# Side-chain swaps in a minibinder designed against a Brevundimonas YcnI-like protein

The target is a YcnI-like domain-containing protein from Brevundimonas.

Target sequence: MRNALLLAGLVGLIAGPAAAHPVFAEKEAIAGGHWAGELRLGHGCDGSPTTSLRVEMPEALLVVRAQPKPGWTVAIERAPLAQPVAGEGGRMITERVTAVTWTGRLTDDQFDVFGLAAKLPDTAGPLAFDVIQTCESGVVAWNETAGPDGASPAHPPATLNLVSAGARPHH

Starting binder sequence: SAYRRFMNRSNRFFYGLDKRLERLGRRAEARGDERRARRIARLYRRASDLSEEIFLAAVRLRQALRALAQ

The two are predicted to dock like this:
């Protein structure tokens, strides 16, 4: 019994909460750079297959492309900006992609990745992507923020940490 | 991975280049040097195009290499 508890503890640490919610394969990216991210989804909703994944683009993302996915339909939502913004190369941007939705079917016992490409904002720091996961039965909104006591929320967004392009890497 | 290191180095290089071109453009505009400002704007646009081309090529190559590994 003591050896089983120690093994369960070690397995628990390896299989932590990051495996349960949608996460990017690469947690960090260069602020102001081009980025190709892979959002990993490892579970349905309480065993129910996933039929739709809607990923909301944080307001700081002005240029976004979705990776096509065989067997899935991709829908793009757009909105005009309050005013034009100068983008890369001095090109004026007047609207942005606000959400990408993949519609298809992924059983609970399978995992998959959903691709995004973007030009990242210049400001270092966390960039949160709210995710609405719709299943054959149930919906999970991955959009919760940490509580005032610092506890991890049950359904956090997918977070990308932007590091400064001018900062020296520490490791 | 070599891919990740290449992408990070490329992004850091073009970030520095973009900031330098932005500063040079602002200086030319402040002086009223319209010919120089137009030249800098063209270089800025070309740097932007090159940055995107390198990014897309690297992404496509990685995807092709992953497909061969399966």
């Amino acid at each position: 019994m003591r050896n089983a508890l120690l093994l369960a503890g070690l397995v628990g640490l390896i299989a932590g909460p990051a495996a349960a919610h949608p996460v990017f394969a690469e947690k960090e990216a260069i602020a102001g750079g081009h980025w190709a991210g892979e959002l990993r989804l490892g579970h349905g909703c309480d065993g129910s297959p996933t039929t739709s994944l809607r990923v909301e683009m944080p307001e700081a993302l002005l240029v976004v492309r979705a990776q096509p996915k065989p067997g899935w339909t991709v829908a793009i939502e757009r909105a005009p900006l309050a005013q034009p913004v100068a983008g890369e190369g001095g090109r004026m941007i007047t609207e942005r992609v606000t959400a990408v939705t993949w519609t298809g079917r992924l059983t609970d016992d399978q995992f998959d990745v959903f691709g995004l490409a973007a030009k990242l904002p210049d400001t270092a720091g966390p960039l949160a992507f709210d995710v609405i996961q719709t299943c054959e039965s149930g919906v999970v909104a991955w959009n919760e923020t940490a509580g005032p006591d610092g506890a991890s929320p049950a359904h956090p967004p997918a977070t990308l940490n932007l590091v400064s392009a001018g900062a020296r890497p520490h490791h | 991975s070599a891919y990740r290191r290449f992408m990070n180095r490329s992004n850091r290089f073009f970030y520095g280049l973009d900031k330098r071109l932005e500063r040079l453009g602002r200086r030319a505009e402040a002086r009223g040097d319209e010919r120089r400002a137009r030249r800098i704007a063209r270089l800025y646009r070309r740097a932007s195009d090159l940055s995107e081309e390198i990014f897309l090529a690297a992404v496509r190559l990685r995807q092709a290499l992953r497909a061969l590994a399966q």

All structures and outcomes here come from computational prediction, and real binding may differ.

## Asparagine 11 to threonine

Swapping the binder's asparagine 11 to threonine makes predicted binding much weaker. In the baseline, initially the starting design, Asn11 on the first helix lies against the target's Ile30 and Gly33 and hydrogen-bonds to the backbone of His34. The candidate cannot be placed reliably on the target. Threonine is shorter and branches close to the main chain, so it probably cannot reproduce that bond.

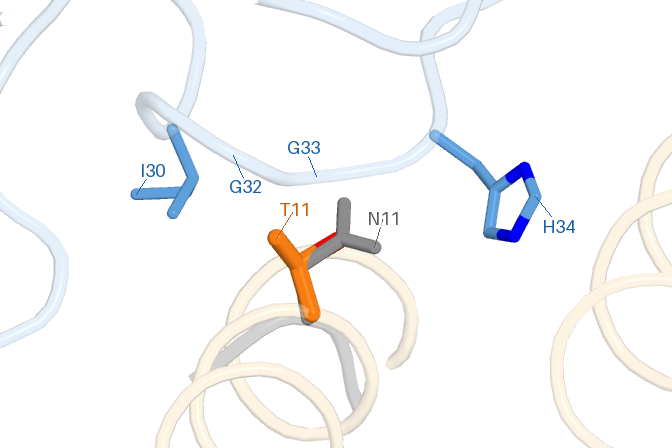
Asparagine 11 to threonine, overlaid on the baseline pose near target Ile30, Gly33 and His34, with the old side chain gray, the new one orange and target residues blue. Here and below, any dashes link polar atoms that lie close in one sampled model; a bond that most other predictions lack is treated as absent in the text.

## Phenylalanine 55 to histidine

The modelled interface deteriorates sharply when binder phenylalanine 55 is changed to histidine. From the second helix, Phe55 covers a patch of target strand residues: His34, Trp35, Ala36 and Ala117. With histidine, the binder's position becomes uncertain. A smaller, more polar ring is likely a poor match for this largely nonpolar surface.

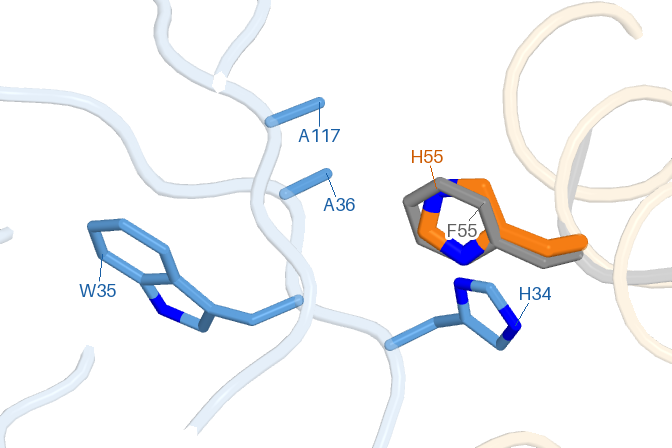
Phenylalanine 55 to histidine, overlaid on the baseline pose beside target His34, Trp35, Ala36 and Ala117.

## Leucine 56 to tryptophan

With binder leucine 56 swapped to tryptophan, the candidate is far superior by the score. Leu56 only grazes the target's Arg65, whereas Trp56 rests against both Arg65 and Ala117, extending the patch covered by the neighboring Phe55. A broad indole ring suits the long side chain and flat charged group of arginine. This added contact apparently outweighs the loss of a hydrogen bond from binder Ser51 to target His34 and a salt bridge from binder Glu52 to Arg65. Trp56 enters the baseline.

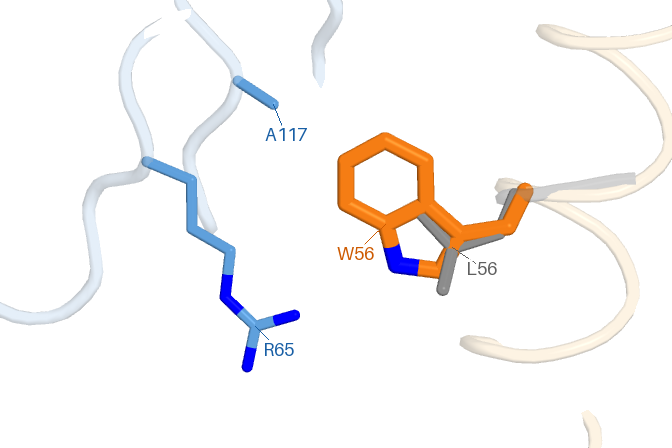
Leucine 56 to tryptophan, with target Arg65 and Ala117.

## Arginine 12 to asparagine

Changing binder arginine 12 to asparagine gives weaker predicted binding. In this baseline, Arg12 on the first helix brushes the target's Ile30, Ser164 and Ala165. Asn12 instead hydrogen-bonds to the backbone of target Gly166, while binder Asp18 ends up near the like-charged target Glu88. Shorter reach or that repulsion may contribute, but the contacts give no clear cause. Arg12 stays.

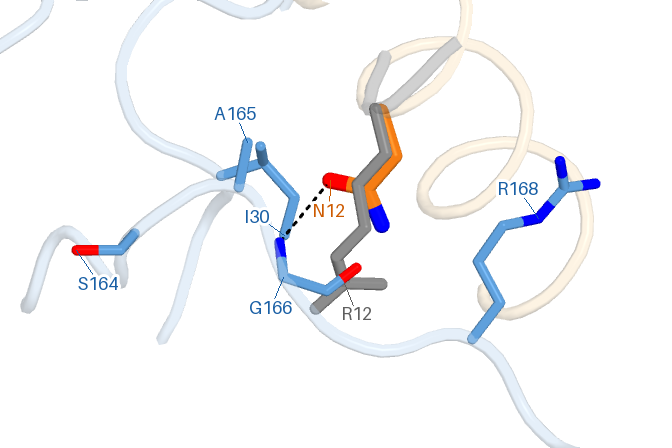
Arginine 12 to asparagine, near target Ile30, Ser164, Ala165 and Gly166.

## Phenylalanine 55 to leucine

Swapping binder phenylalanine 55 to leucine yields a greatly inferior candidate by the score. The contacts of Phe55 with target His34, Trp35, Ala36 and Ala117 give way to a complex with no dependable arrangement. Since leucine is also nonpolar, hydrophobicity alone seems insufficient, and the size and flat face of the phenyl ring probably matter too.

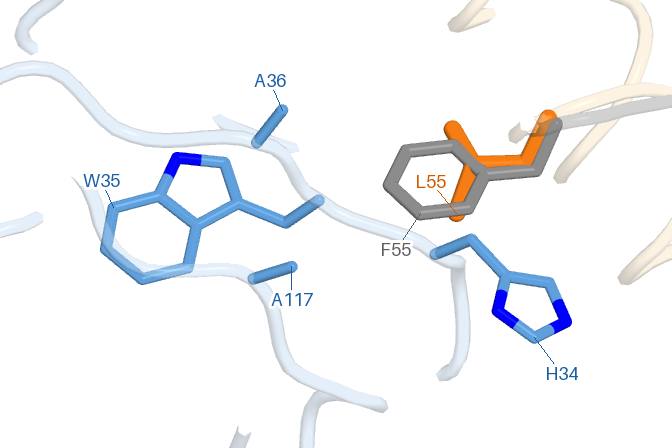
Phenylalanine 55 to leucine, overlaid on the baseline pose beside target His34, Trp35, Ala36 and Ala117.

## Tyrosine 44 to tryptophan

The modelled interface improves on changing binder tyrosine 44 to tryptophan. Tyr44, on the second helix, lies against target Gly89, and Trp44 spans both Gly89 and Gly90. Glycines leave their backbone exposed, which plausibly rewards a wider ring. Elsewhere, binder Tyr15 gains contact with target Gly32 and Asp122, and binder Asp18 replaces Glu52 as the acidic neighbor of target Glu88. The swap is carried forward alongside Trp56.

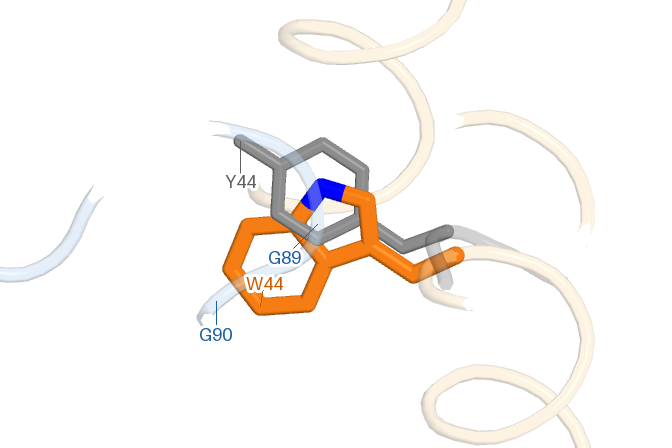
Tyrosine 44 to tryptophan, with target Gly89 and Gly90.

## Serine 48 to aspartate

Predicted binding is much weaker after binder serine 48 is changed to aspartate. Ser48, one helical turn from Trp44, sits against target Glu88 and hydrogen-bonds to it and to Arg91. Asp48 keeps no consistent contact with the target, and binder Tyr15 and Asp18 lose their contacts with target Gly32 and Glu88, respectively. A larger, negatively charged side chain is probably unwelcome so close to Glu88. The baseline is unchanged.

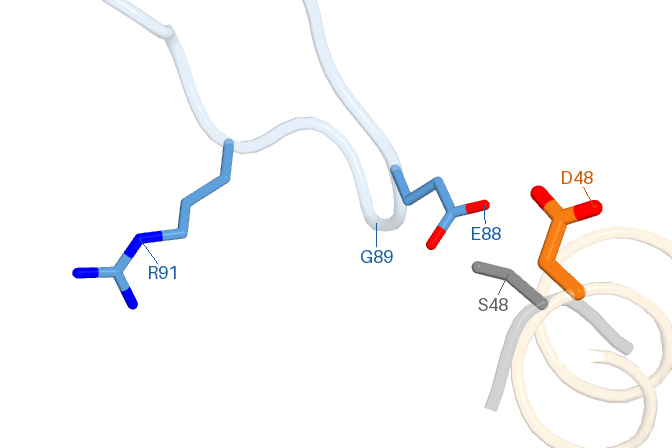
Serine 48 to aspartate, near target Glu88, Gly89 and Arg91.

## Serine 48 to glycine

Changing binder serine 48 to glycine makes predicted binding stronger. Gly48 gives up both serine hydrogen bonds and only skims target Glu88 and Gly89, while the unfavorable charge pairing of binder Asp18 with Glu88 disappears. Together with the aspartate result, this suggests that leaving room for the target matters more here than hydrogen bonding. Gly48 joins the two tryptophans in the baseline.

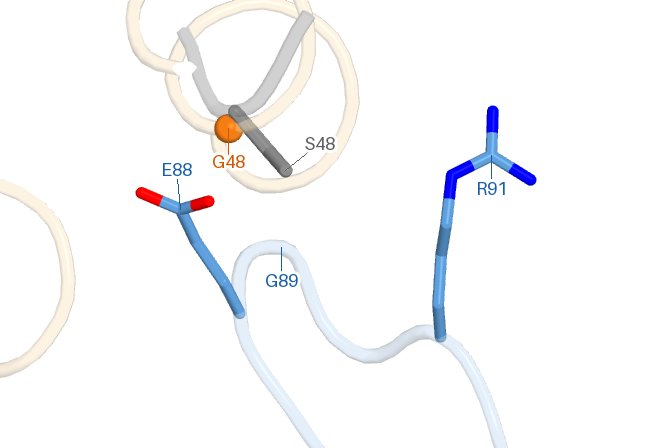
Serine 48 to glycine, near target Glu88, Gly89 and Arg91.

## Arginine 4 to glutamine

Swapping binder arginine 4 to glutamine leaves the score about level. Arg4, near the start of the first helix, forms a salt bridge with Glu26 in a target loop, which the neutral Gln4 hardly reaches. A salt bridge appears between binder Arg62 and target Glu38, so the original pair may be either minor or compensated for. Arg4 is retained.

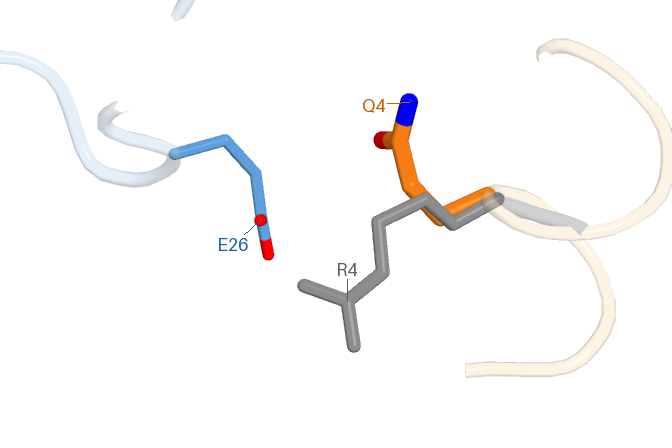
Arginine 4 to glutamine, with target Glu26.

## Glutamate 29 to arginine

The modelled interface is essentially unchanged when binder glutamate 29 is swapped to arginine. Neither side chain engages the target from this first-helix position, which likely explains why reversing the charge matters so little. The swap is not kept.

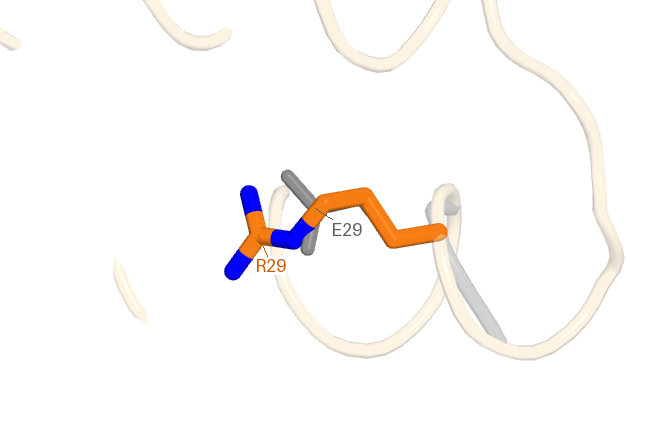
Glutamate 29 to arginine, with no target residue close enough to be drawn.

## Arginine 38 to glutamate

With binder arginine 38 changed to glutamate, predicted binding holds about steady. This second-helix position lies away from the interface with either residue, so the new negative charge has no evident partner to attract or repel. The baseline keeps Arg38.

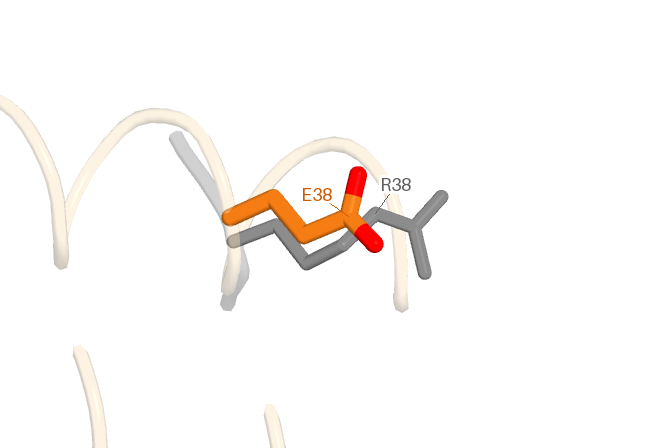
Arginine 38 to glutamate, with no target residue within drawing range.

## Aspartate 49 to lysine

Swapping binder aspartate 49 to lysine produces a candidate comparable to the baseline by the score. Asp49 forms a salt bridge with target Arg91, and Lys49 makes no lasting contact. Binder Arg45 also loses its hydrogen bond to the backbone of target Gly89 and its contact with the like-charged Arg91. Relief of that repulsion may offset the lost bonds, or this cluster may simply contribute little. Asp49 remains.

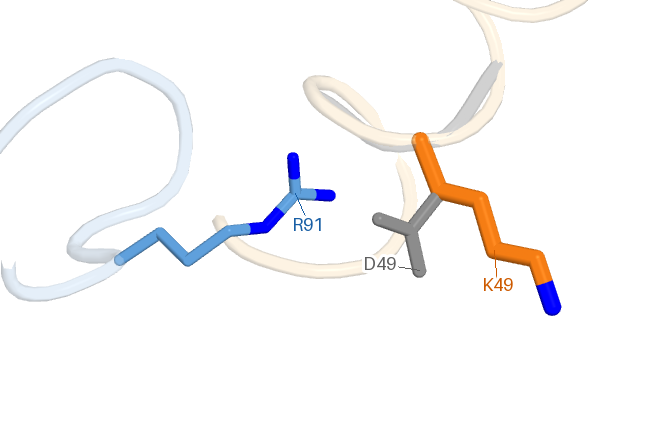
Aspartate 49 to lysine, with target Arg91.

## Glutamine 63 to glycine

Changing binder glutamine 63 to glycine makes little difference to predicted binding. Gln63, late in the second helix, has only a glancing contact with target Gln67, and Gly63 loses it. Binder Arg62 gains a salt bridge with target Glu38. The glutamine appears dispensable, but removing it brings no clear benefit and the baseline stands.

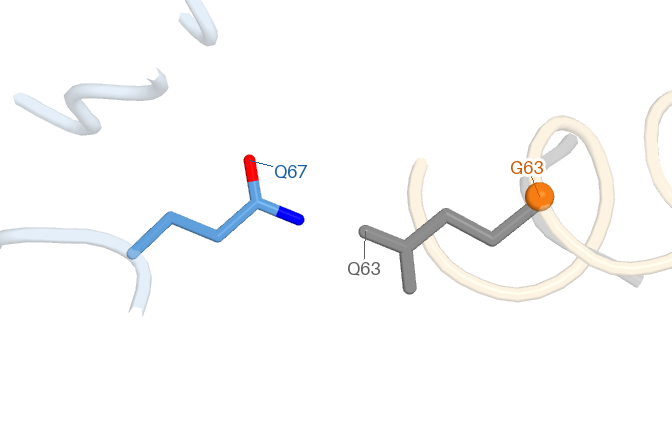
Glutamine 63 to glycine, near target Gln67.

## Phenylalanine 55 to tyrosine

When binder phenylalanine 55 is swapped to tyrosine, the modelled interface deteriorates greatly. Tyr55 still meets target His34, Trp35 and Ala36, and adds hydrogen bonds to the backbone of the last two. However, it loses target Ala117, and binder Trp56 no longer rests on target Arg65. Accommodating the hydroxyl probably shifts both rings at a cost the new bonds cannot repay. Phe55 is kept.

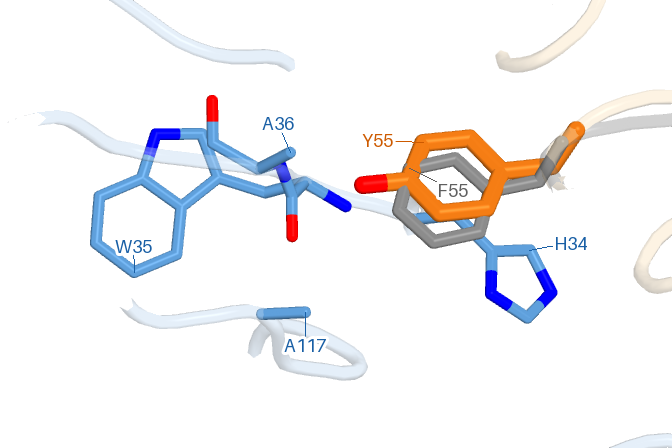
Phenylalanine 55 to tyrosine, with target His34, Trp35, Ala36 and Ala117.

## Arginine 4 to lysine

Swapping binder arginine 4 to lysine has no appreciable effect on the score. Lys4 preserves the salt bridge with target Glu26 and also lies against that residue. As glutamine performs similarly, the position seems tolerant of different long polar side chains. The swap is not adopted.

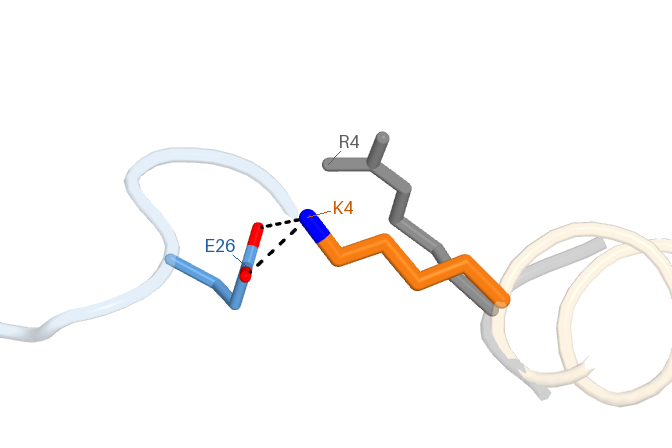
Arginine 4 to lysine, with target Glu26.

## The final design and what the predictions favor

The best design combines leucine 56 to tryptophan, tyrosine 44 to tryptophan and serine 48 to glycine. Its predicted binding is far stronger than that of the starting design, and its interface is modelled with confidence.

Final binder sequence: SAYRRFMNRSNRFFYGLDKRLERLGRRAEARGDERRARRIARLWRRAGDLSEEIFWAAVRLRQALRALAQ

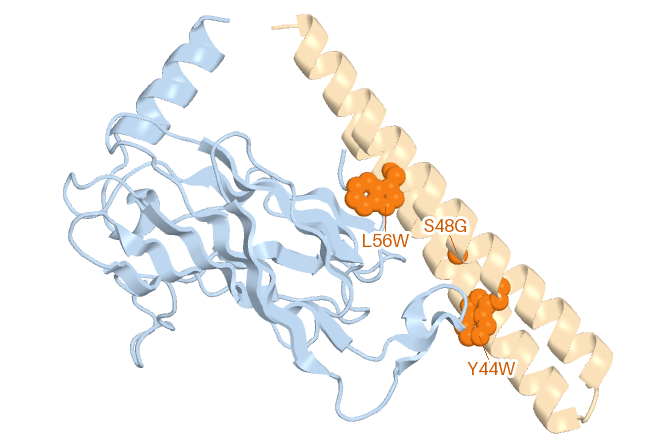
The final complex, with the target pale blue, the binder pale orange and the side chains that differ from the start as orange spheres.

The predictions favor an aromatic pair on the binder's second helix: phenylalanine at 55 over target His34, Trp35, Ala36 and Ala117, and tryptophan at 56 against Arg65 and Ala117. Binder position 44 does better with a broad tryptophan ring over target Gly89 and Gly90, and position 48 with glycine, which leaves space beside target Glu88. On the first helix, they favor keeping Asn11 for its bond to the target's His34 backbone and, less decisively, Arg12 near target Ile30 and Ala165.

The swaps tested at binder positions 4, 29, 38, 49 and 63 matter little, even when they break a salt bridge. The predictions argue against histidine, leucine or tyrosine at 55, threonine at 11, asparagine at 12 and aspartate at 48. Overall, they favor closely fitting aromatic rings, with clearance near the target's Glu88, over additional hydrogen bonds.